Engineer: The target is a bacterial DUF2267 domain-containing protein.

Target sequence: MPMPMEYQHASEEFERFLADARDTAGLGTRNQTYTVVQSVLLTFRRRLDVHQAIRFAQVLPPVLRAIFIADWDTTVPPVPFTDRETLAREVQALRPHHNFATAASITDVATALRRHVDMAKFKAVLARLPEGAAAFWHVADPERT

Starting minibinder: SDDENWTEEDDELVEQLEDFIFDLLEPYMPVQKIKNGLSAIRKENSRKAYLKILIELYEIFKQ

Modelled complex:
């Protein structure tokens, strides 16, 4: 009974993502990286209704998909996207005692995440989400030459 | 720098040594300044070099 390969390798894929995000964000440990990644995902999730969140989650790797939807009170209505500086402060505030997030954390996590998703599907889902969703995950031209 | 053979025990040691640094420095500076300093060191060093720096600090200041 073969299960899909993405589930068989979900933990390994998650570890590769965490190592990439750790290095990209300049974090020291898996736990610190997890906390920053979770905080970025939850800040984004707050802007989505349930249908939108499910659509976005489908493009995530399996473990990130589970993190994205975990412990969610879906009776709380979504809030609008705000400016980048405010979003960054929300990320930093979510877990203040164990969170090494910085003003750059959204960009750092986005940079790593974009290497671990199908970018065609990722862009397609963001285009169907509220205004501000694509901008949240936008990474300025990472290498111009 | 190379991350081969890095384990969960190394992560735990990093976190314990960082806690030691926070306890050492909190009387003298805000927690955010300590976080910023550690982040700057991490960004300029491999994980192995960063851990070595933390170990050396611990050995110098442990009583």
């Amino acid at each position: 009974m073969p299960m899909p390969m993405e589930y068989q390798h979900a933990s390994e894929e998650f570890e590769r993502f965490l190592a990439d995000a750790r290095d990209t964000a300049g974090l020291g440990t898996r736990n610190q990286t997890y906390t920053v990644v979770q905080s970025v995902l939850l800040t984004f999730r707050r802007r989505l209704d349930v249908h939108q969140a499910i659509r976005f989650a489908q493009v995530l790797p399996p473990v990130l998909r589970a993190i994205f939807i975990a412990d969610w009170d879906t009776t709380v209505p979504p809030v609008p996207f705000t400016d980048r500086e405010t979003l960054a402060r929300e990320v930093q505030a979510l877990r203040p005692h164990h969170n090494f997030a910085t003003a750059a954390s959204i960009t750092d996590v986005a940079t790593a995440l974009r290497r671990h998703v199908d970018m065609a599907k990722f862009k397609a889902v963001l285009a169907r989400l509220p205004e501000g969703a694509a901008a949240f995950w936008h990474v300025a031209d990472p290498e111009r030459t | 720098s190379d991350d081969e053979n890095w384990t969960e025990e190394d992560d735990e040691l990093v976190e314990q040594l960082e806690d030691f640094i926070f306890d050492l420095l909190e009387p003298y500076m805000p927690v955010q300044k300590i976080k910023n300093g550690l982040s700057a060191i991490r960004k300029e060093n491999s994980r192995k070099a960063y851990l070595k720096i933390l170990i050396e600090l611990y050995e110098i200041f442990k009583q």

Analyst: All structures and binding effects here are inferred by computation rather than observed.

Engineer: The first round is R42H, in the binder's second helix. Would this variant bind better or worse than the start?

Analyst: The start has no reliable pose, so R42's partners are unknown. The prediction is worse. The variant can't be placed either, leaving no contacts to explain why, and the start remains the baseline.

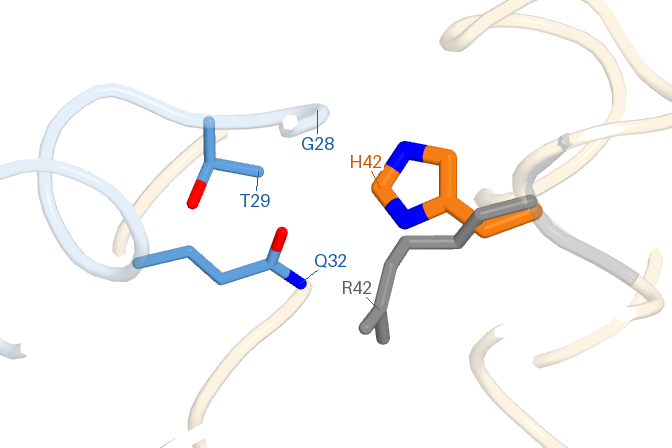
R42H near target G28, T29 and Q32, with the old binder overlaid on the new pose, the old side chain gray, the new orange and target residues blue. These views use one predicted model apiece and draw its polar contacts as dashes; the text counts only contacts that most of the models share.

Engineer: Does V14N, in the first helix, give better affinity than the baseline has?

Analyst: V14's contacts are equally uncertain. No, predicted affinity is poorer, so valine stays. Asparagine is more polar, but without a dependable pose the cause is unclear.

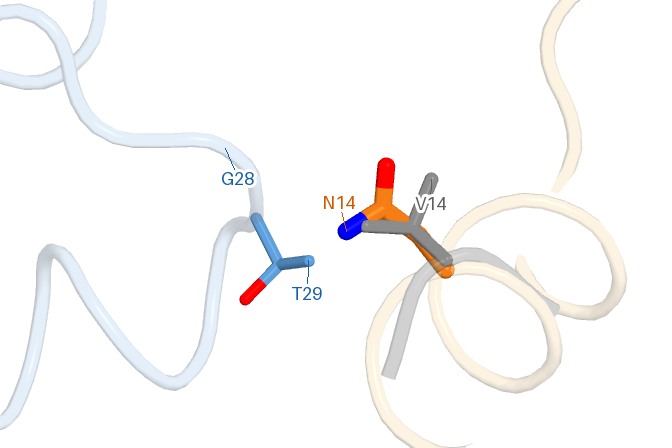
V14N beside target G28 and T29.

Engineer: What's your best estimate for E8D, also in the first helix: does it strengthen, weaken or preserve binding?

Analyst: I can't assign E8 a partner. The substitution preserves binding, by this estimate. The shorter acid leaves the pose unresolved and isn't kept.

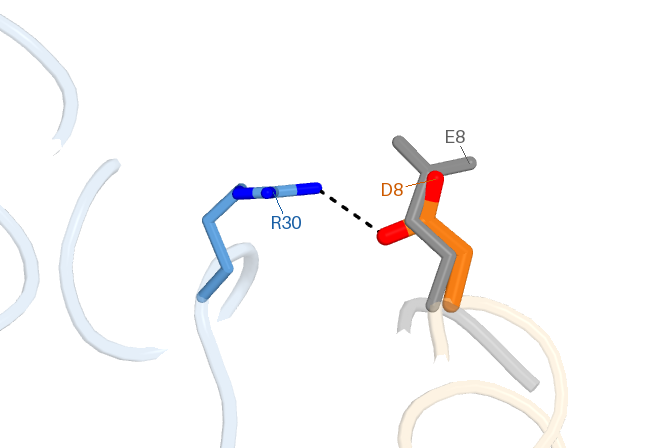
E8D with target R30.

Engineer: Does D11S, further along that helix, favour binding or disfavour it?

Analyst: D11 has no trustworthy contacts in this baseline. Serine is predicted to disfavour binding, so aspartate stays. A charge is lost, but the pose is too uncertain to show whether that matters.

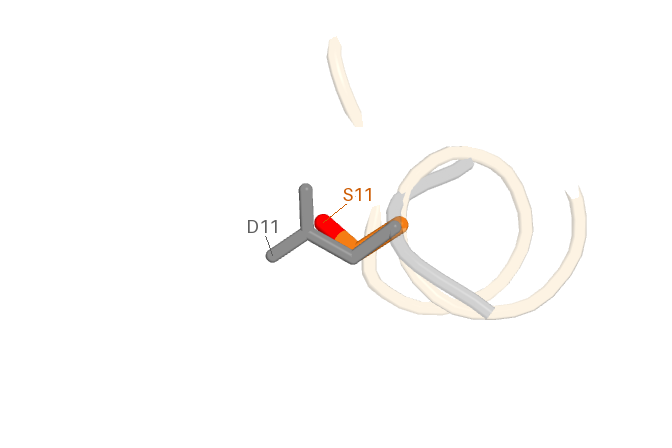
D11S, with the old binder overlaid on the new pose and no target residue close enough to draw.

Engineer: If S1D were built, changing the binder's opening loop, would it beat the baseline?

Analyst: S1's surroundings are uncertain too. Probably not; they're predicted to be even. The added acid doesn't settle the pose, and serine stays.

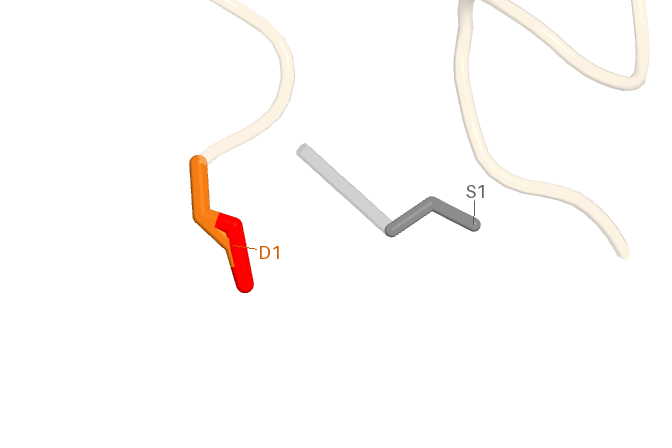
S1D, with the old binder superimposed on the new pose and no target residue in drawing range.

Engineer: Would E18Q, in the first helix, bind better or worse?

Analyst: E18 can't be placed against the target. The variant is predicted to bind far better and becomes the baseline. A credible pose appears, with binder Q18 hydrogen-bonding to target Q32 and resting against target F100. A neutral amide probably suits this spot because it can donate hydrogen bonds and costs less than a charge to bury beside an aromatic ring.

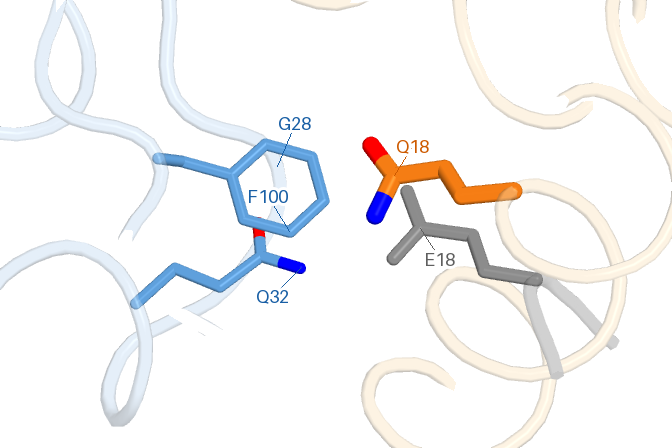
E18Q among target G28, Q32 and F100.

Engineer: Binder K43, in the second helix, lies against target A25 and G26 and forms a salt bridge with target D108. Does K43H improve affinity?

Analyst: No, predicted affinity is far poorer, and the pose becomes unreliable again. Histidine is shorter and mostly uncharged, so it probably can't maintain the salt bridge. Lysine stays.

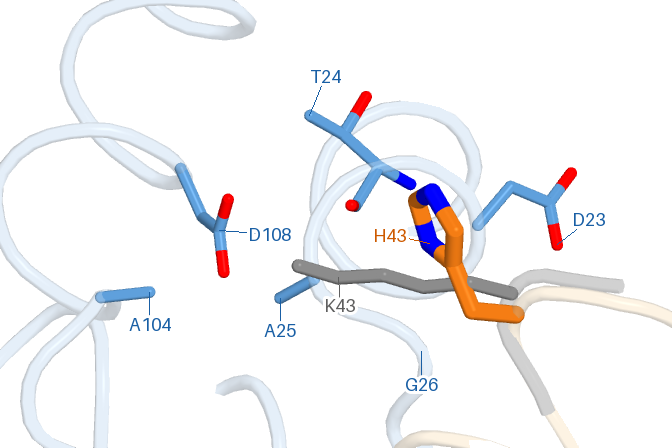
K43H with target A25, G26, D108 and their neighbours.

Engineer: Binder N36, in the same helix, only grazes target T102. Does N36E strengthen, weaken or preserve binding?

Analyst: It strengthens it greatly, by this estimate, and joins E18Q in the baseline. E36 now packs against target T102. The longer side chain may reach better, though that contact hardly explains so large a gain.

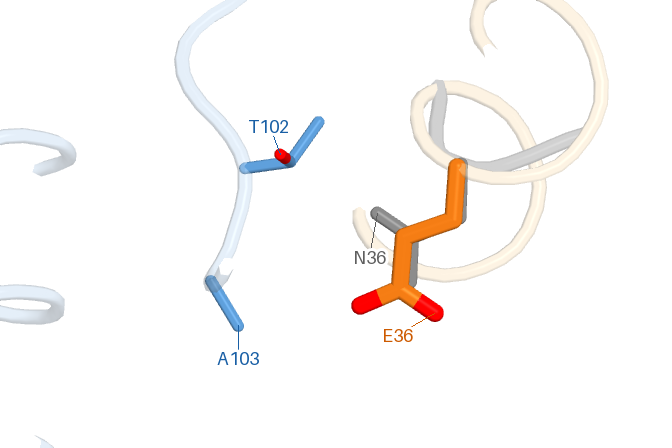
N36E beside target T102 and A103.

Engineer: Binder D11 now sits against target T29 and hydrogen-bonds to the backbone of target R30. Does D11P favour binding or disfavour it?

Analyst: It strongly disfavours it in the prediction, and no dependable pose remains. Proline can't make aspartate's hydrogen bond and may also distort the first helix. D11 stays.

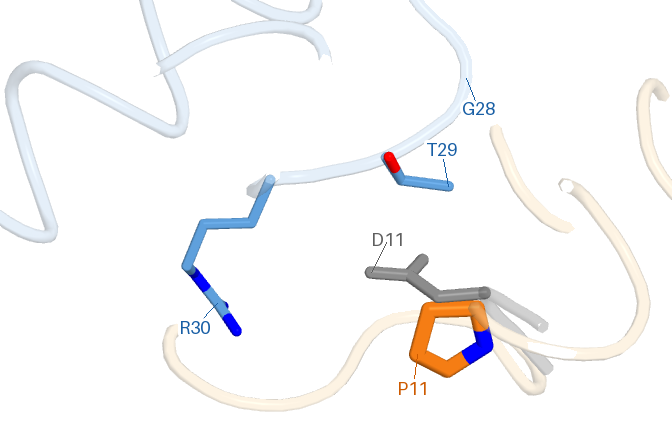
D11P near target G28, T29 and R30.

Engineer: Binder S39, in the second helix, hydrogen-bonds to the backbone of target A25. Would S39V beat the baseline?

Analyst: Most likely, yes; it's predicted to bind better and is carried forward. Valine gives up that bond and nestles against target G26 and T102. Binder L38 gains contact with target F100, while binder Q32 loses its hydrogen bond and packing with target Q92. The added nonpolar packing seems to outweigh those losses.

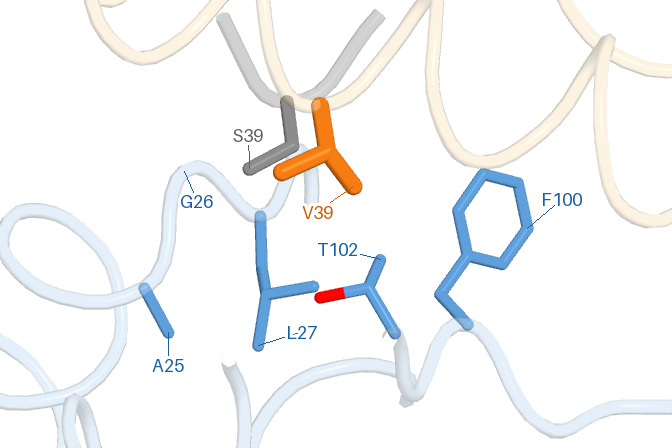
S39V among target A25, G26, L27, F100 and T102.

Engineer: Binder D11 still holds target T29 and the R30 backbone. Would D11E bind better or worse?

Analyst: Worse than the baseline, as modelled, so it's set aside. Glutamate keeps the charge and the same contacts, which therefore don't explain the drop. Its extra length and flexibility may make them costlier to hold.

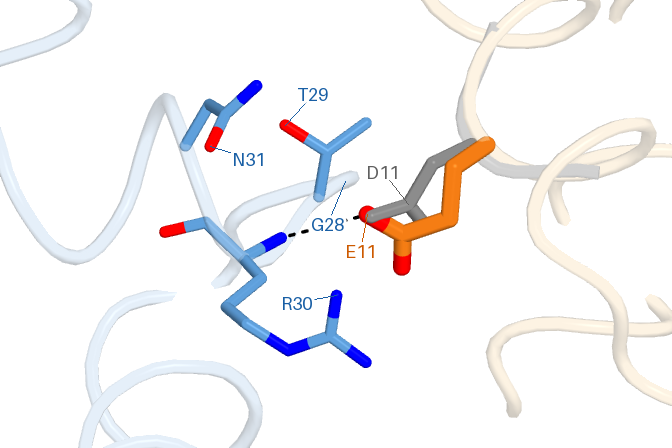
D11E with target G28, T29, R30 and N31.

Engineer: Does D11G, removing that same side chain altogether, give better affinity?

Analyst: No, computed affinity is far poorer, and aspartate stays. Glycine only brushes target T29, and the bond to target R30 is gone. It may loosen the helix too. Together, the substitutions here suggest that both aspartate's acid group and its short reach matter.

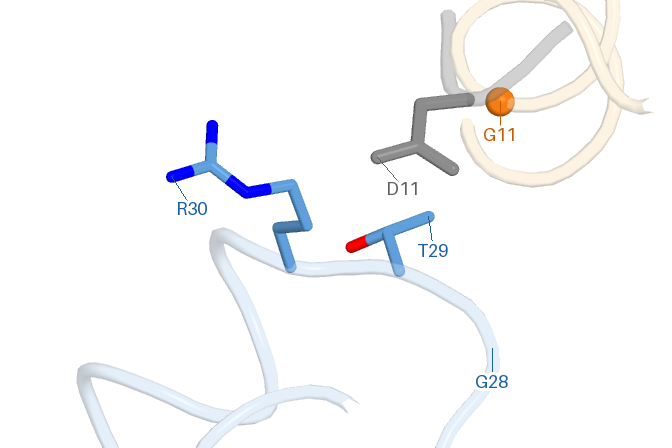
D11G beside target G28, T29 and R30.

Engineer: Binder F22, in the first helix, leans on target F100. What's your estimate for F22I?

Analyst: It preserves binding, by this estimate, and the baseline is unchanged. Isoleucine scarcely reaches target F100, but binder V39 now meets that ring, which may compensate.

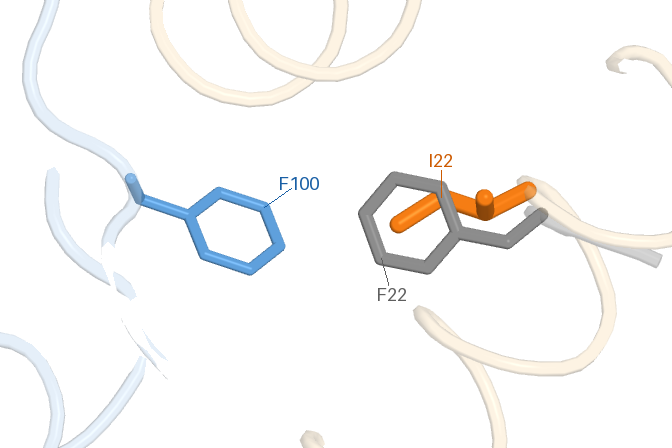
F22I next to target F100.

Engineer: Binder R47, in the third helix, lies against target R22 despite their like charges. Does R47Y favour binding or disfavour it?

Analyst: It's predicted to disfavour it, so arginine stays. Tyrosine contacts target R22 and G28, and binder W6 gains target L18, A19 and R22. However, binder E15 loses its hydrogen bond and packing with target T29, and binder E36 leaves target T102. Those losses may cost more than relieving the repulsion saves.

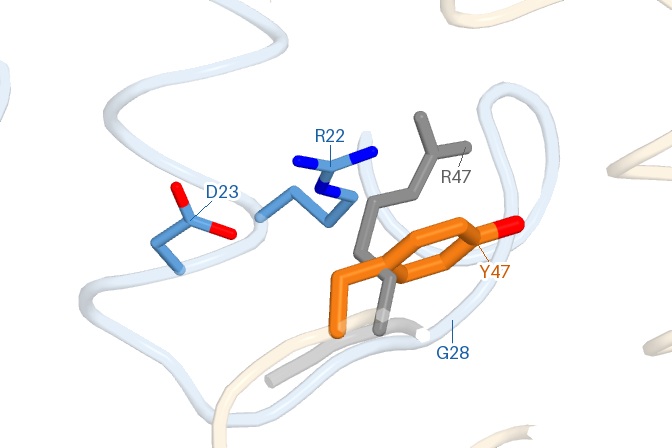
R47Y near target R22, D23 and G28.

Engineer: The binder's own Q32, in the second helix, hydrogen-bonds to the backbone of target A101. If built, would Q32Y beat the baseline?

Analyst: Probably not; they're expected to be even, and glutamine stays. Tyrosine makes no lasting target contact, suggesting that this hydrogen bond contributes little.

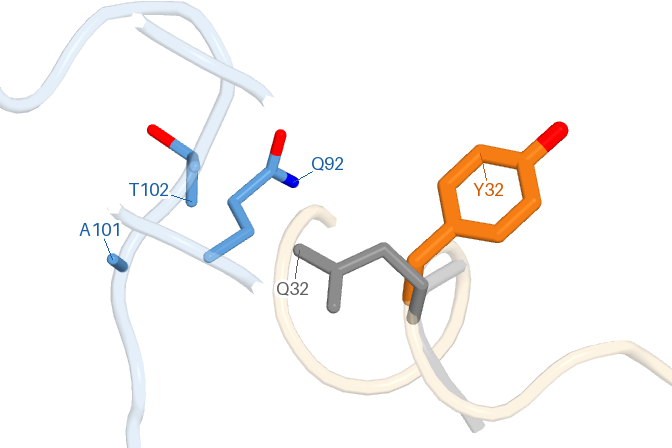
Binder Q32Y with target Q92, A101 and T102.

Engineer: This round returns to binder F22, against target F100. Would F22Y bind better or worse?

Analyst: Worse, by prediction, so phenylalanine stays. Tyrosine still meets target F100, so the contacts give no clear cause. Since isoleucine is tolerated, the polar hydroxyl may be unwelcome in a nonpolar spot.

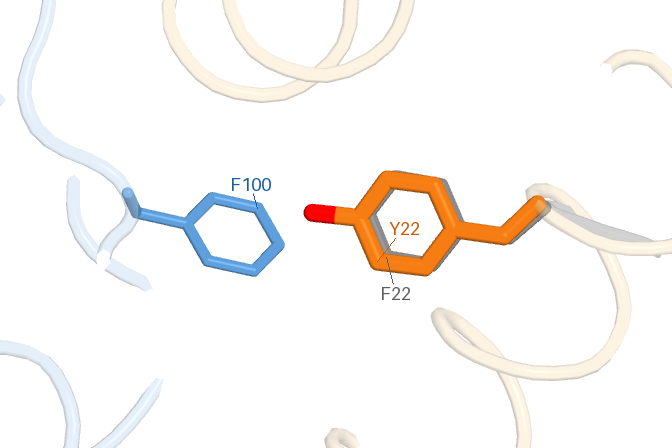
F22Y beside target F100.

Engineer: Binder K35, in the second helix, hydrogen-bonds to the backbone of target N99 and lies along target F100. Does K35N improve affinity?

Analyst: No, predicted affinity is poorer, and lysine stays. Asparagine still touches target F100 and bonds to the backbone there and at A101. But the N99 bond disappears, as does binder Q32's bond to target A101. Q32Y suggests the latter is dispensable, so lysine's reach or charge is the likelier loss.

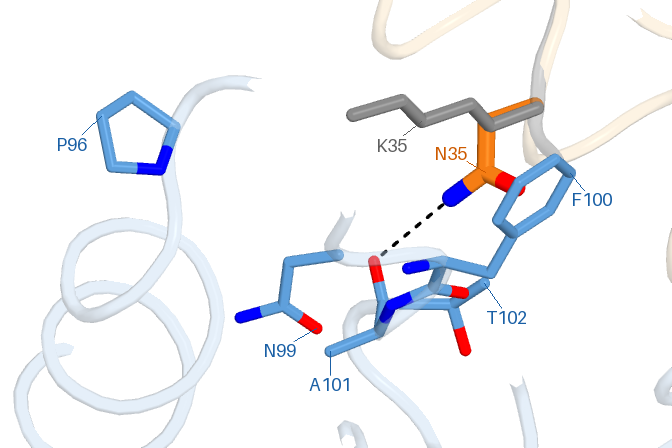
K35N among target P96, N99, F100, A101 and T102.

Engineer: Which design ranks best overall?

Analyst: The one carrying E18Q, N36E and S39V. It has a confidently modelled interface and is predicted to bind far better than the start.

Final sequence: SDDENWTEEDDELVEQLQDFIFDLLEPYMPVQKIKEGLVAIRKENSRKAYLKILIELYEIFKQ

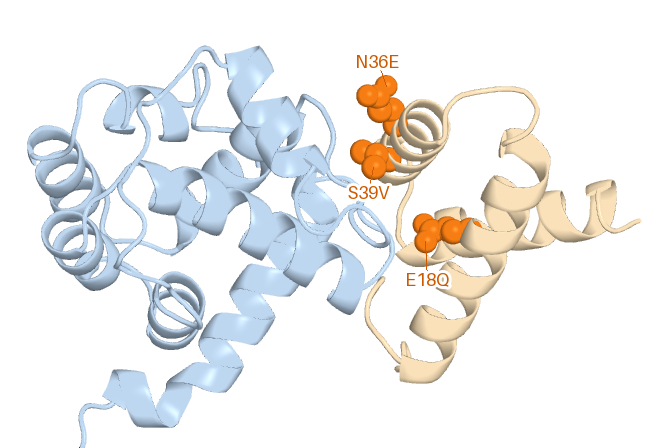
The final complex, with the target pale blue, the binder pale orange and side chains that differ from the start as orange spheres.

Engineer: What does this target want from a binder?

Analyst: The predictions favour gripping two target loops, G26 to T29 and N99 to T102. Around target F100, they prefer a neutral amide at binder position 18, a nonpolar side chain at 22 and lysine at 35. Against target T102, they prefer glutamate at binder position 36 and a compact hydrophobic valine at 39.

Around the other loop, they favour a short acid at binder position 11 for the target R30 backbone, and a long positive side chain at 43 to reach target D108. In the final model, binder V14 covers target G28 and T29, and binder R42 pairs with target D23 and bonds to the target L27 backbone, which may explain why both are worth keeping.

The predictions argue against an acid at binder position 18, histidine at 42 or 43, asparagine at 14 or 35, tyrosine at 22 or 47, and every replacement tried at 11, especially proline and glycine. Binder positions 1, 8 and 32 look more forgiving, though each is judged on a single substitution.